# Substitutions in a nanobody directed at ribosomal protein bS16

The target was small ribosomal subunit protein bS16 from Lactobacillus acidophilus: MSVKIRMHRAGAKRKPFYRIVVADSRMPRDGRFIEQVGYYNPVSQPKELKLDEDKIFEWLQKGAQPSDTVRSLLSGAGLMAKLHDAKYNK

The starting nanobody, numbered sequentially along its chain, was: QWQLVESGGGLVQAGGSLRLSCTASGFTFSSYNMGWYRQTAGNEREWVAFILRDGIISYADSVKGRFTISRDNAKNTVYLQMNSLKPEDTAVYYCAAYRASSPRISHWGQGTPVTVSS

Folding the sequences together gives this model.
Amino acid sequence: MSVKIRMHRAGAKRKPFYRIVVADSRMPRDGRFIEQVGYYNPVSQPKELKLDEDKIFEWLQKGAQPSDTVRSLLSGAGLMAKLHDAKYNK
Amino acid sequence: QWQLVESGGGLVQAGGSLRLSCTASGFTFSSYNMGWYRQTAGNEREWVAFILRDGIISYADSVKGRFTISRDNAKNTVYLQMNSLKPEDTAVYYCAAYRASSPRISHWGQGTPVTVSS
């Protein structure tokens, strides 16, 4: 019953594309997921990362656990600090 | 004792270019995510670009296509190449280092001012 936010590899064999997804932790990394909340295209110029911050924030408040990579993305964009402040401010 | 030292800031005319550098010491550089942030007076710092330890790169929409972040782990240095500069890019630019485990960025440089005149 654990929900994670993690990278989900899609695309072709030599054209990687990643979905950022909310998934049951027992599911295979690249299997079924509950909802897509972003993507990363490592082969575009410039490389493209999109995060649906509102959806991600809602899932984090419900207790979803980001993987280390996803946590790094969110921390760089300041979303982890926003979450921390929302939980522990007045 | 860790240290982050920025350089390369200054005054430049609109349309011009600058290259910022940030050299790190006192921690294992290759195991940290690196980023560039900027701040104008009276405002919070905003992210500009970051490069994760595994090579994932992201840019703020306002700089996408104009700025390029890169890192050289052998030199413990992260770079920000800023092209096609606009007056709204005027800010103090900060280098930052962080790991996934912390909700806040813990390692900041002193900042290097960038002024873009019209």

All structures and effects on binding described here were estimates from a structure prediction model, and none was measured.

## The CDR2 edge and position 98

For the first mutant, I56R with Y59E, predicted affinity fell sharply relative to the parent, the best design so far. In the parent, binder I56 lay against target Y40, and binder Y59 against target P46. The mutant could not be placed reliably. Charged side chains may have suited these largely nonpolar contacts poorly, although neither substitution was tested alone.

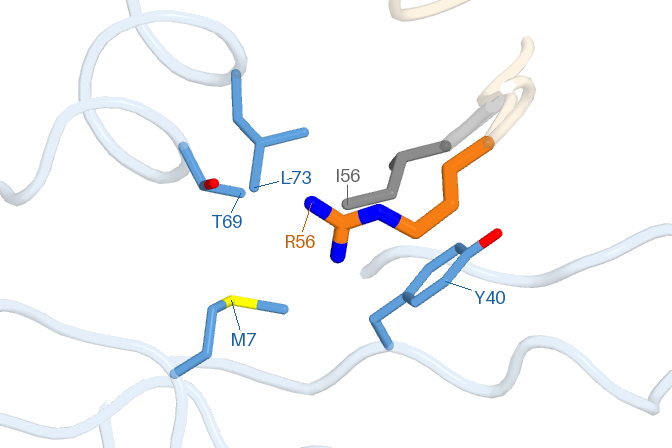
I56R overlaid on the parent's pose, with the old side chain gray, the new one orange, and target M7, Y40, T69 and L73 blue. The close-ups each come from a single predicted structure, whose polar contacts are dashed; the description keeps to bonds found in a majority of the models.

The modelled interaction between the target and the Y98H mutant suffered badly. Y98, in CDR3, had hydrogen-bonded to the backbone of target S72 and rested on S72, S75 and G76. Histidine gave no dependable pose, perhaps because its smaller, more polar ring covered this stretch of helix less well.

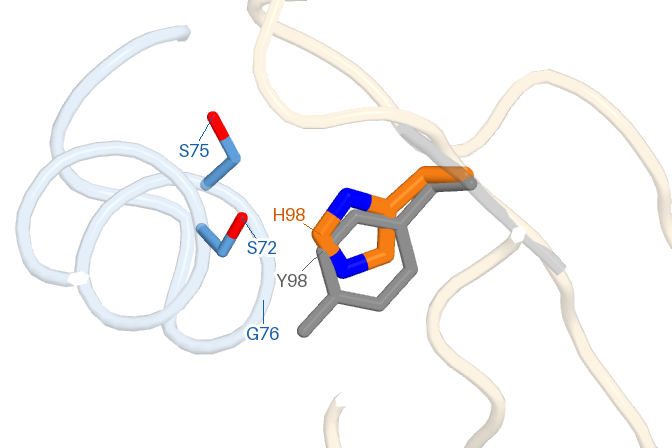
Y98H beside target S72, S75 and G76.

Per the model, binding after I57H moved neither up nor down. Binder I57 had only grazed target Y40 and K47, whereas histidine made a backbone hydrogen bond to Y40 and leaned on K47. Binder F50 also reached target L49, but the added contacts brought no clear advantage, and the parent was retained.

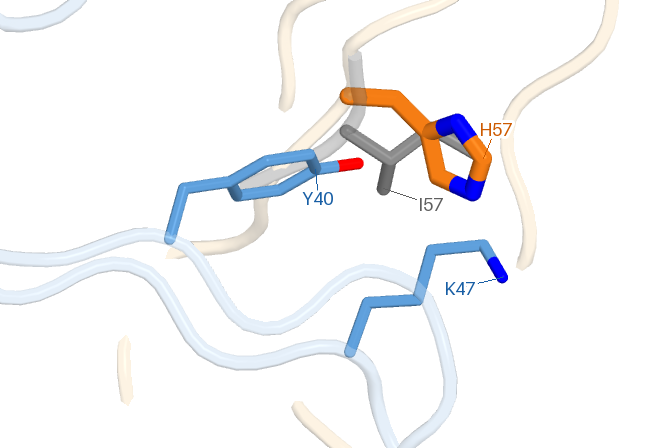
I57H beside target Y40 and K47.

I56L likely left predicted complex formation unaffected. Leucine kept the contact with target Y40 and added one with L73, suggesting that the site accepted another aliphatic residue of the same size. It was not carried forward.

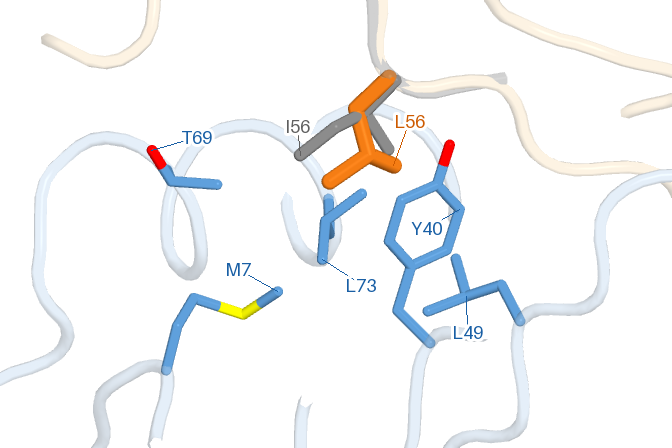
I56L among target M7, Y40, L49, T69 and L73.

## Contacts along the target's helices

Carrying Y98A and P103A, the nanobody was predicted to bind far more weakly than the parent. Besides the contacts of Y98, the parent had P103 set against target M80 and H84, with a hydrogen bond between its backbone and that of A81. No reliable complex emerged. Loss of the aromatic ring was a plausible cause, given Y98H, but the two effects were not separated.

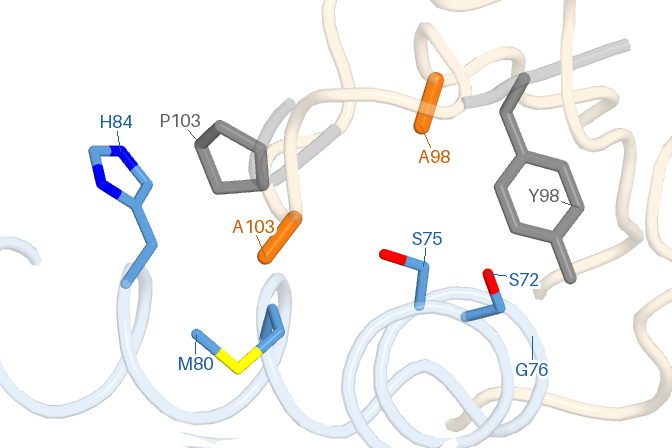
Y98A and P103A with target S72, S75, G76, M80 and H84.

For the mutant combining F50Y and I56F, computed affinity dropped steeply. Binder F50 had covered target L73, G76 and A77, while I56 met Y40. The mutant's placement was uncertain; either a hydroxyl on that nonpolar patch or extra bulk at position 56 could have interfered.

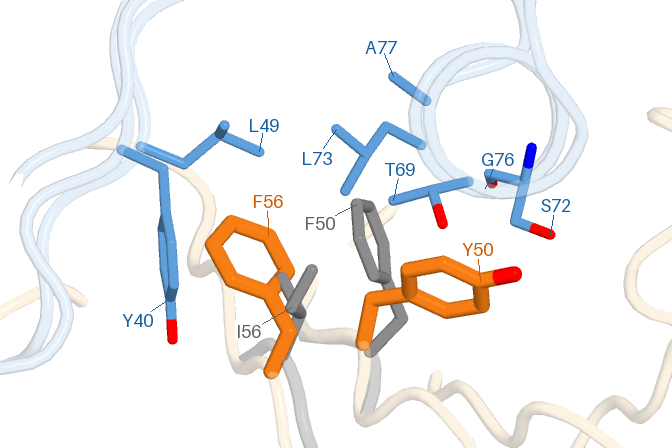
F50Y and I56F overlaid on the parent's pose near target Y40, L73, G76 and A77.

The predicted interaction with the L52Y mutant suffered greatly. Leucine had fitted against target S72 and L73, and tyrosine yielded no trustworthy pose. The larger, rigid side chain probably lacked room against the helix.

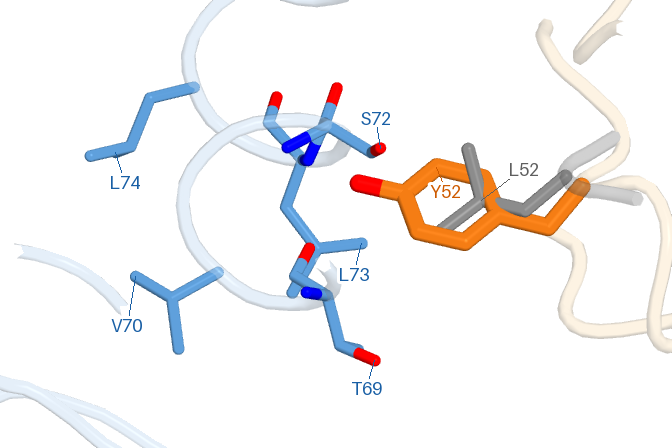
L52Y overlaid on the parent's pose near target T69, S72 and L73.

According to the model, binding after N33A and R104H moved far downward. Binder N33 had hydrogen-bonded to target S72, while R104 had touched A81 and formed a salt bridge with D85. Alanine lacks the amide, and histidine is shorter than arginine and mostly neutral, so either change might have explained why no convincing complex formed.

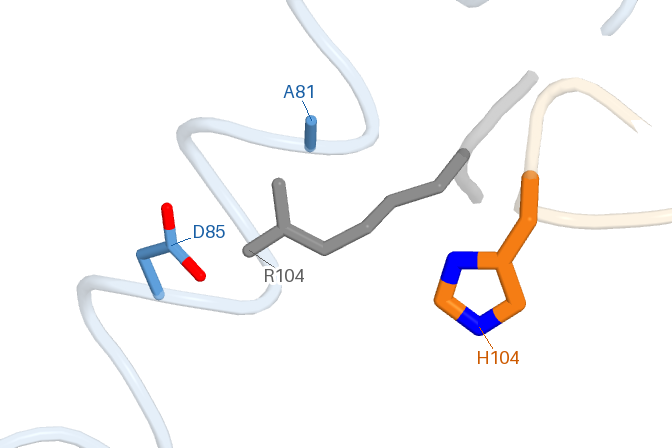
R104H overlaid on the parent's pose beside target A81 and D85.

P103G was expected to leave complex formation about the same. Glycine only brushed target S75 and M80, and binder A100 and R104 lost their contact with R71 and salt bridge with D85, respectively. In possible compensation, binder I57 met target K47 and Y98 hydrogen-bonded to the backbone of G76. The parent was kept, but neither the proline nor that salt bridge appeared indispensable.

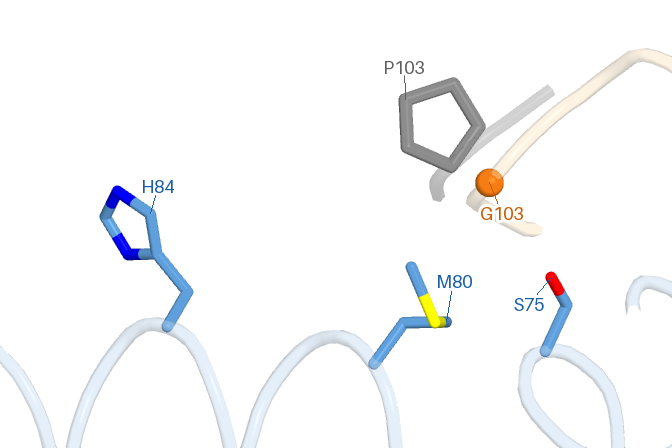
P103G with target S75, M80 and H84.

## The CDR2 face and position 102

With L52Y and S58F, the nanobody was modelled as a much weaker binder than the parent. Binder L52 had adjoined target S72 and L73, and S58 had adjoined L49, but the bulkier pair gave no credible pose. Because L52Y alone had been similarly damaging, little could be inferred about S58F.

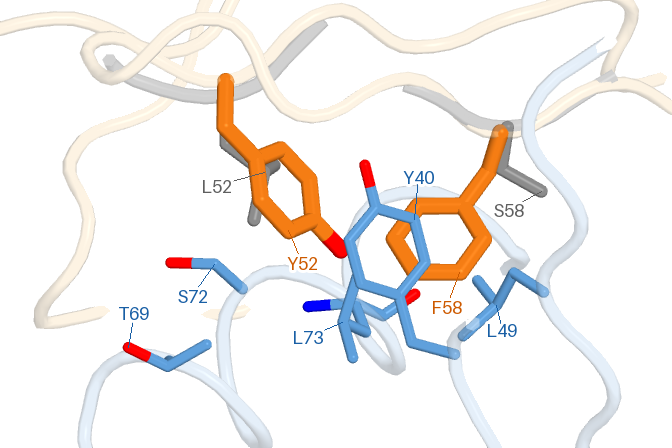
L52Y and S58F overlaid on the parent's pose near target L49, S72 and L73.

For I56P with S58D, predicted affinity fell far below the parent's. The original residues had met target Y40 and L49, respectively, and the mutant could not be positioned with confidence. Proline may have distorted CDR2, or aspartate may have placed a charge against the target's leucine.

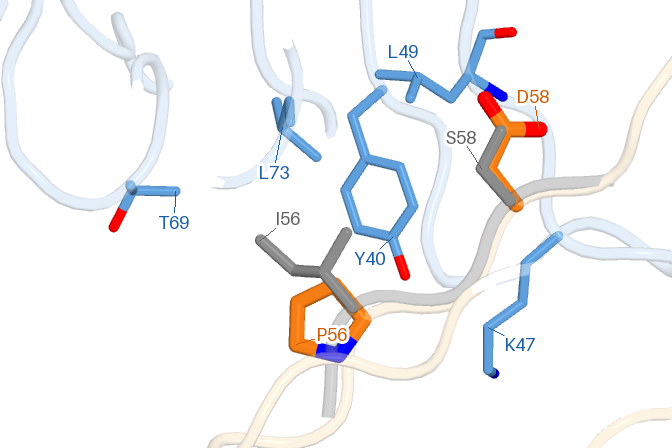
I56P and S58D overlaid on the parent's pose near target Y40, K47 and L49.

The computed interaction with the mutant bearing F50Y and G55K suffered severely. Binder G55 had scarcely reached target Y40, whereas F50 had sat on L73, G76 and A77. No reliable pose was found. Its presence in both this pair and an earlier poor one cast suspicion on F50Y, although replacing glycine could also have strained the loop.

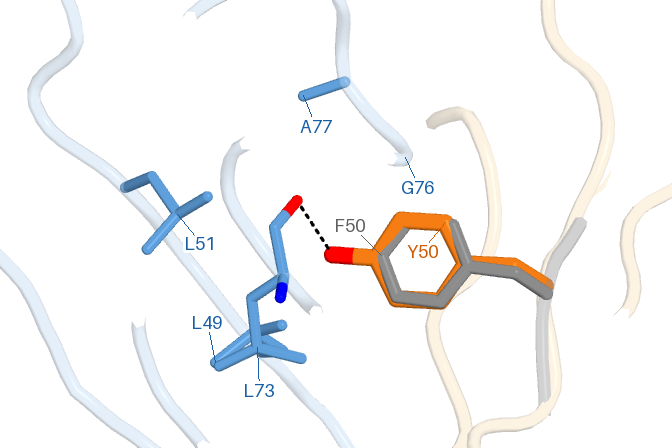
F50Y among target L49, L51, L73, G76 and A77.

In the model, binding after S102R stayed level, and the parent was retained. Serine had made a backbone hydrogen bond to target S75, which arginine merely skimmed. That bond therefore seemed to contribute little.

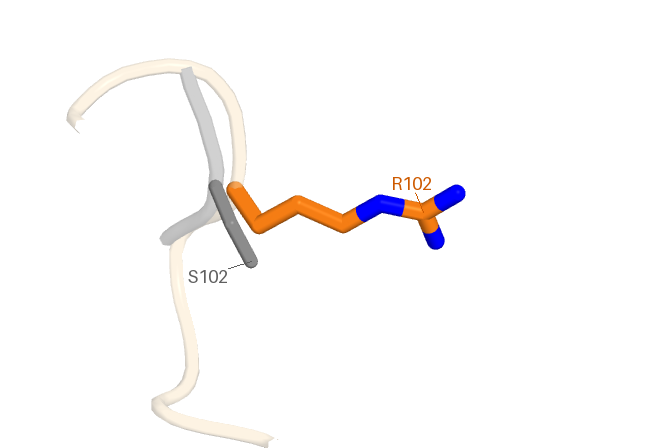
S102R, with no target residue close enough to be drawn.

F50L with I56D was predicted to disfavor complex formation. The nanobody adopted a different pose: position 50 left target L73, G76 and A77 for glancing contacts with G78, A81 and K82, and position 56 left Y40 for the fringe of H84. Aspartate may have been a poor partner for Y40, but its effect was not isolated.

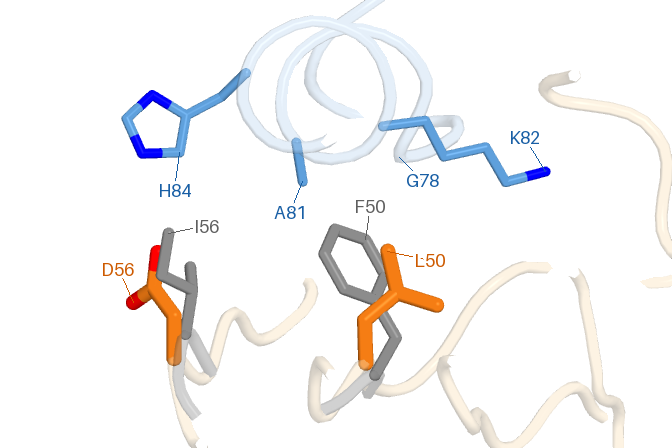
F50L and I56D near target G78, A81, K82 and H84, with the parent overlaid on the mutant's pose.

## CDR3 and accompanying CDR2 positions

Carrying R53K and Y98W, the nanobody was predicted to be a stronger binder, and it became the parent. Neither residue at position 53 contacted the target steadily. W98 kept the hydrogen bond to the backbone of target S72 and rested on G76, although it no longer packed against S72 or S75, and binder W47 lost contact with A77. A broad indole suits the flat surface at a helical glycine, making Y98W the likelier contributor, but it was not tested alone.

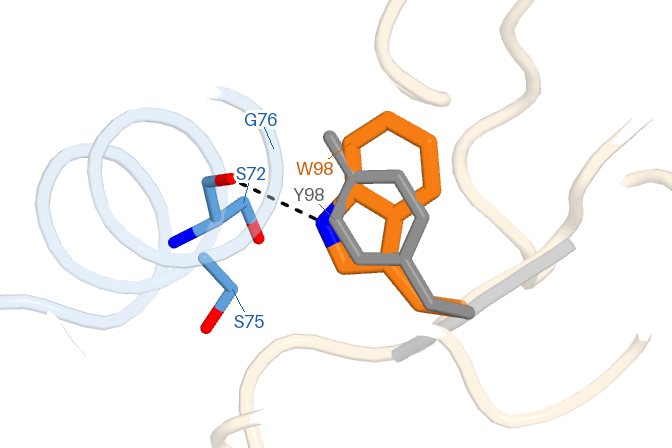
Y98W beside target S72, S75 and G76.

For the I105P mutant, computed affinity rose, and the substitution was carried forward. Both isoleucine and proline made only marginal contact with target S75, while binder W47 regained its contact with A77. The contacts at position 105 did not explain the gain; proline may have steadied CDR3.

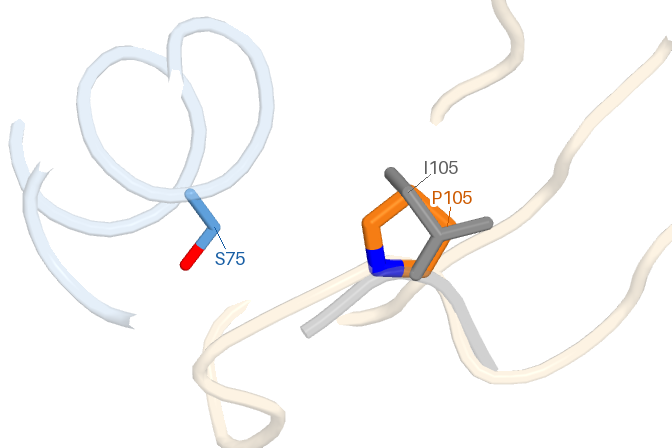
I105P beside target S75.

The modelled interaction was essentially unaffected by I57Q with A100H, and neither was kept. Glutamine stayed against target K47 but lacked the backbone hydrogen bond to Y40 that I57 made in this parent. Histidine, like alanine, lay on target D68 and R71. Binder D54 lost a hydrogen bond to target T69, and binder Y59 and K64 left P46, without evident net cost.

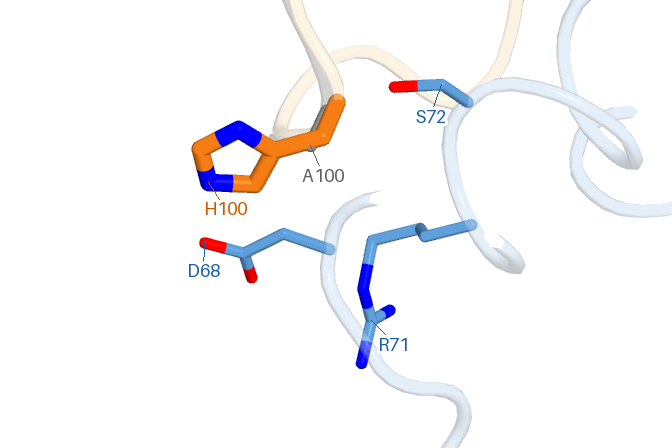
A100H beside target D68, R71 and S72.

Per the model, binding after F50L and P103E moved upward, making this mutant the parent. L50 retained phenylalanine's contact with target G76 but not with L73. E103 preserved proline's contacts with target M80, H84 and the A81 backbone, and added a hydrogen bond to H84, a suitable partner for a carboxylate. Binder A100 and S101 gained backbone hydrogen bonds to target R71, while the I57 bond to Y40 and the Y59 and K64 contacts with P46 disappeared. The gain may have come from closer engagement of CDR3, although neither substitution could be credited alone.

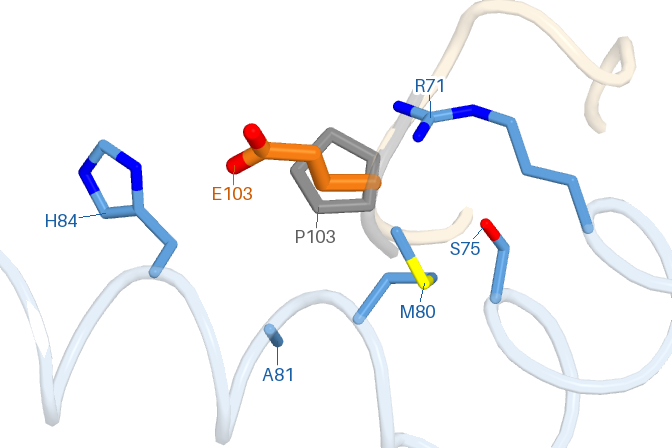
P103E among target R71, S75, M80, A81 and H84.

W98L was predicted to disfavor complex formation strongly and was not kept. Where tryptophan had hydrogen-bonded to the backbone of target S72 and covered G76, leucine hardly reached S75 and G76. Binder A100 lost its contacts with target D68 and R71, and I57 left K47. New contacts from binder W47 to G76 and L50 to L73 did not compensate, suggesting that hydrophobicity alone was insufficient at position 98.

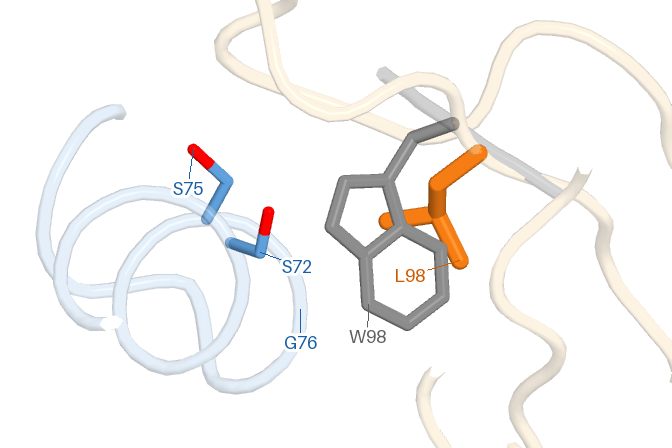
W98L beside target S72, S75 and G76.

## The interface as a whole

The best design carried F50L, R53K, Y98W, P103E and I105P. Its interface was modelled with confidence, and it was predicted to bind far better than the starting nanobody.

Its sequence was: QWQLVESGGGLVQAGGSLRLSCTASGFTFSSYNMGWYRQTAGNEREWVALILKDGIISYADSVKGRFTISRDNAKNTVYLQMNSLKPEDTAVYYCAAWRASSERPSHWGQGTPVTVSS

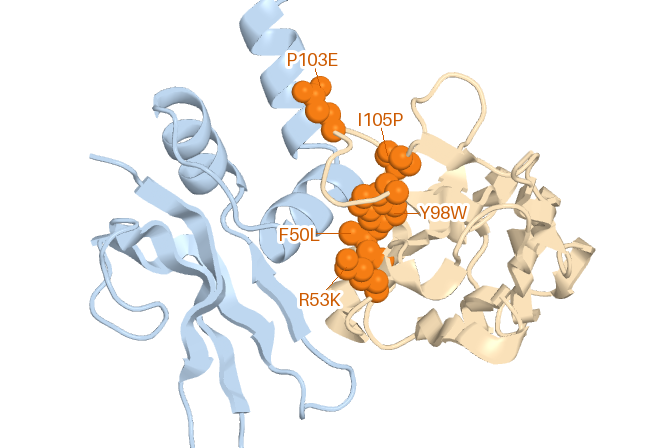
The final complex, with the target pale blue, the binder pale orange and the substituted side chains as orange spheres.

The predictions favored a binder built around the target helix bearing S72, L73 and G76. Binder position 98 called for a large aromatic residue able to donate a hydrogen bond, with tryptophan in the best design, and position 52 favored leucine over tyrosine. Nonpolar residues at 50 and 56 met target G76 and Y40, while binder N33 and Y37 hydrogen-bonded to S72 and the G76 backbone. In CDR3, the favored combination placed E103 against target H84 and R104 against D85, followed by proline at 105. Positions 57, 100 and 102 tolerated the changes tried.

The predictions argued most directly against histidine or leucine at 98 and tyrosine at 52. On the weaker evidence of paired substitutions, they also discouraged tyrosine at 50, alanine at 98, the combined loss of N33 and R104, and charged residues, phenylalanine or proline at 56.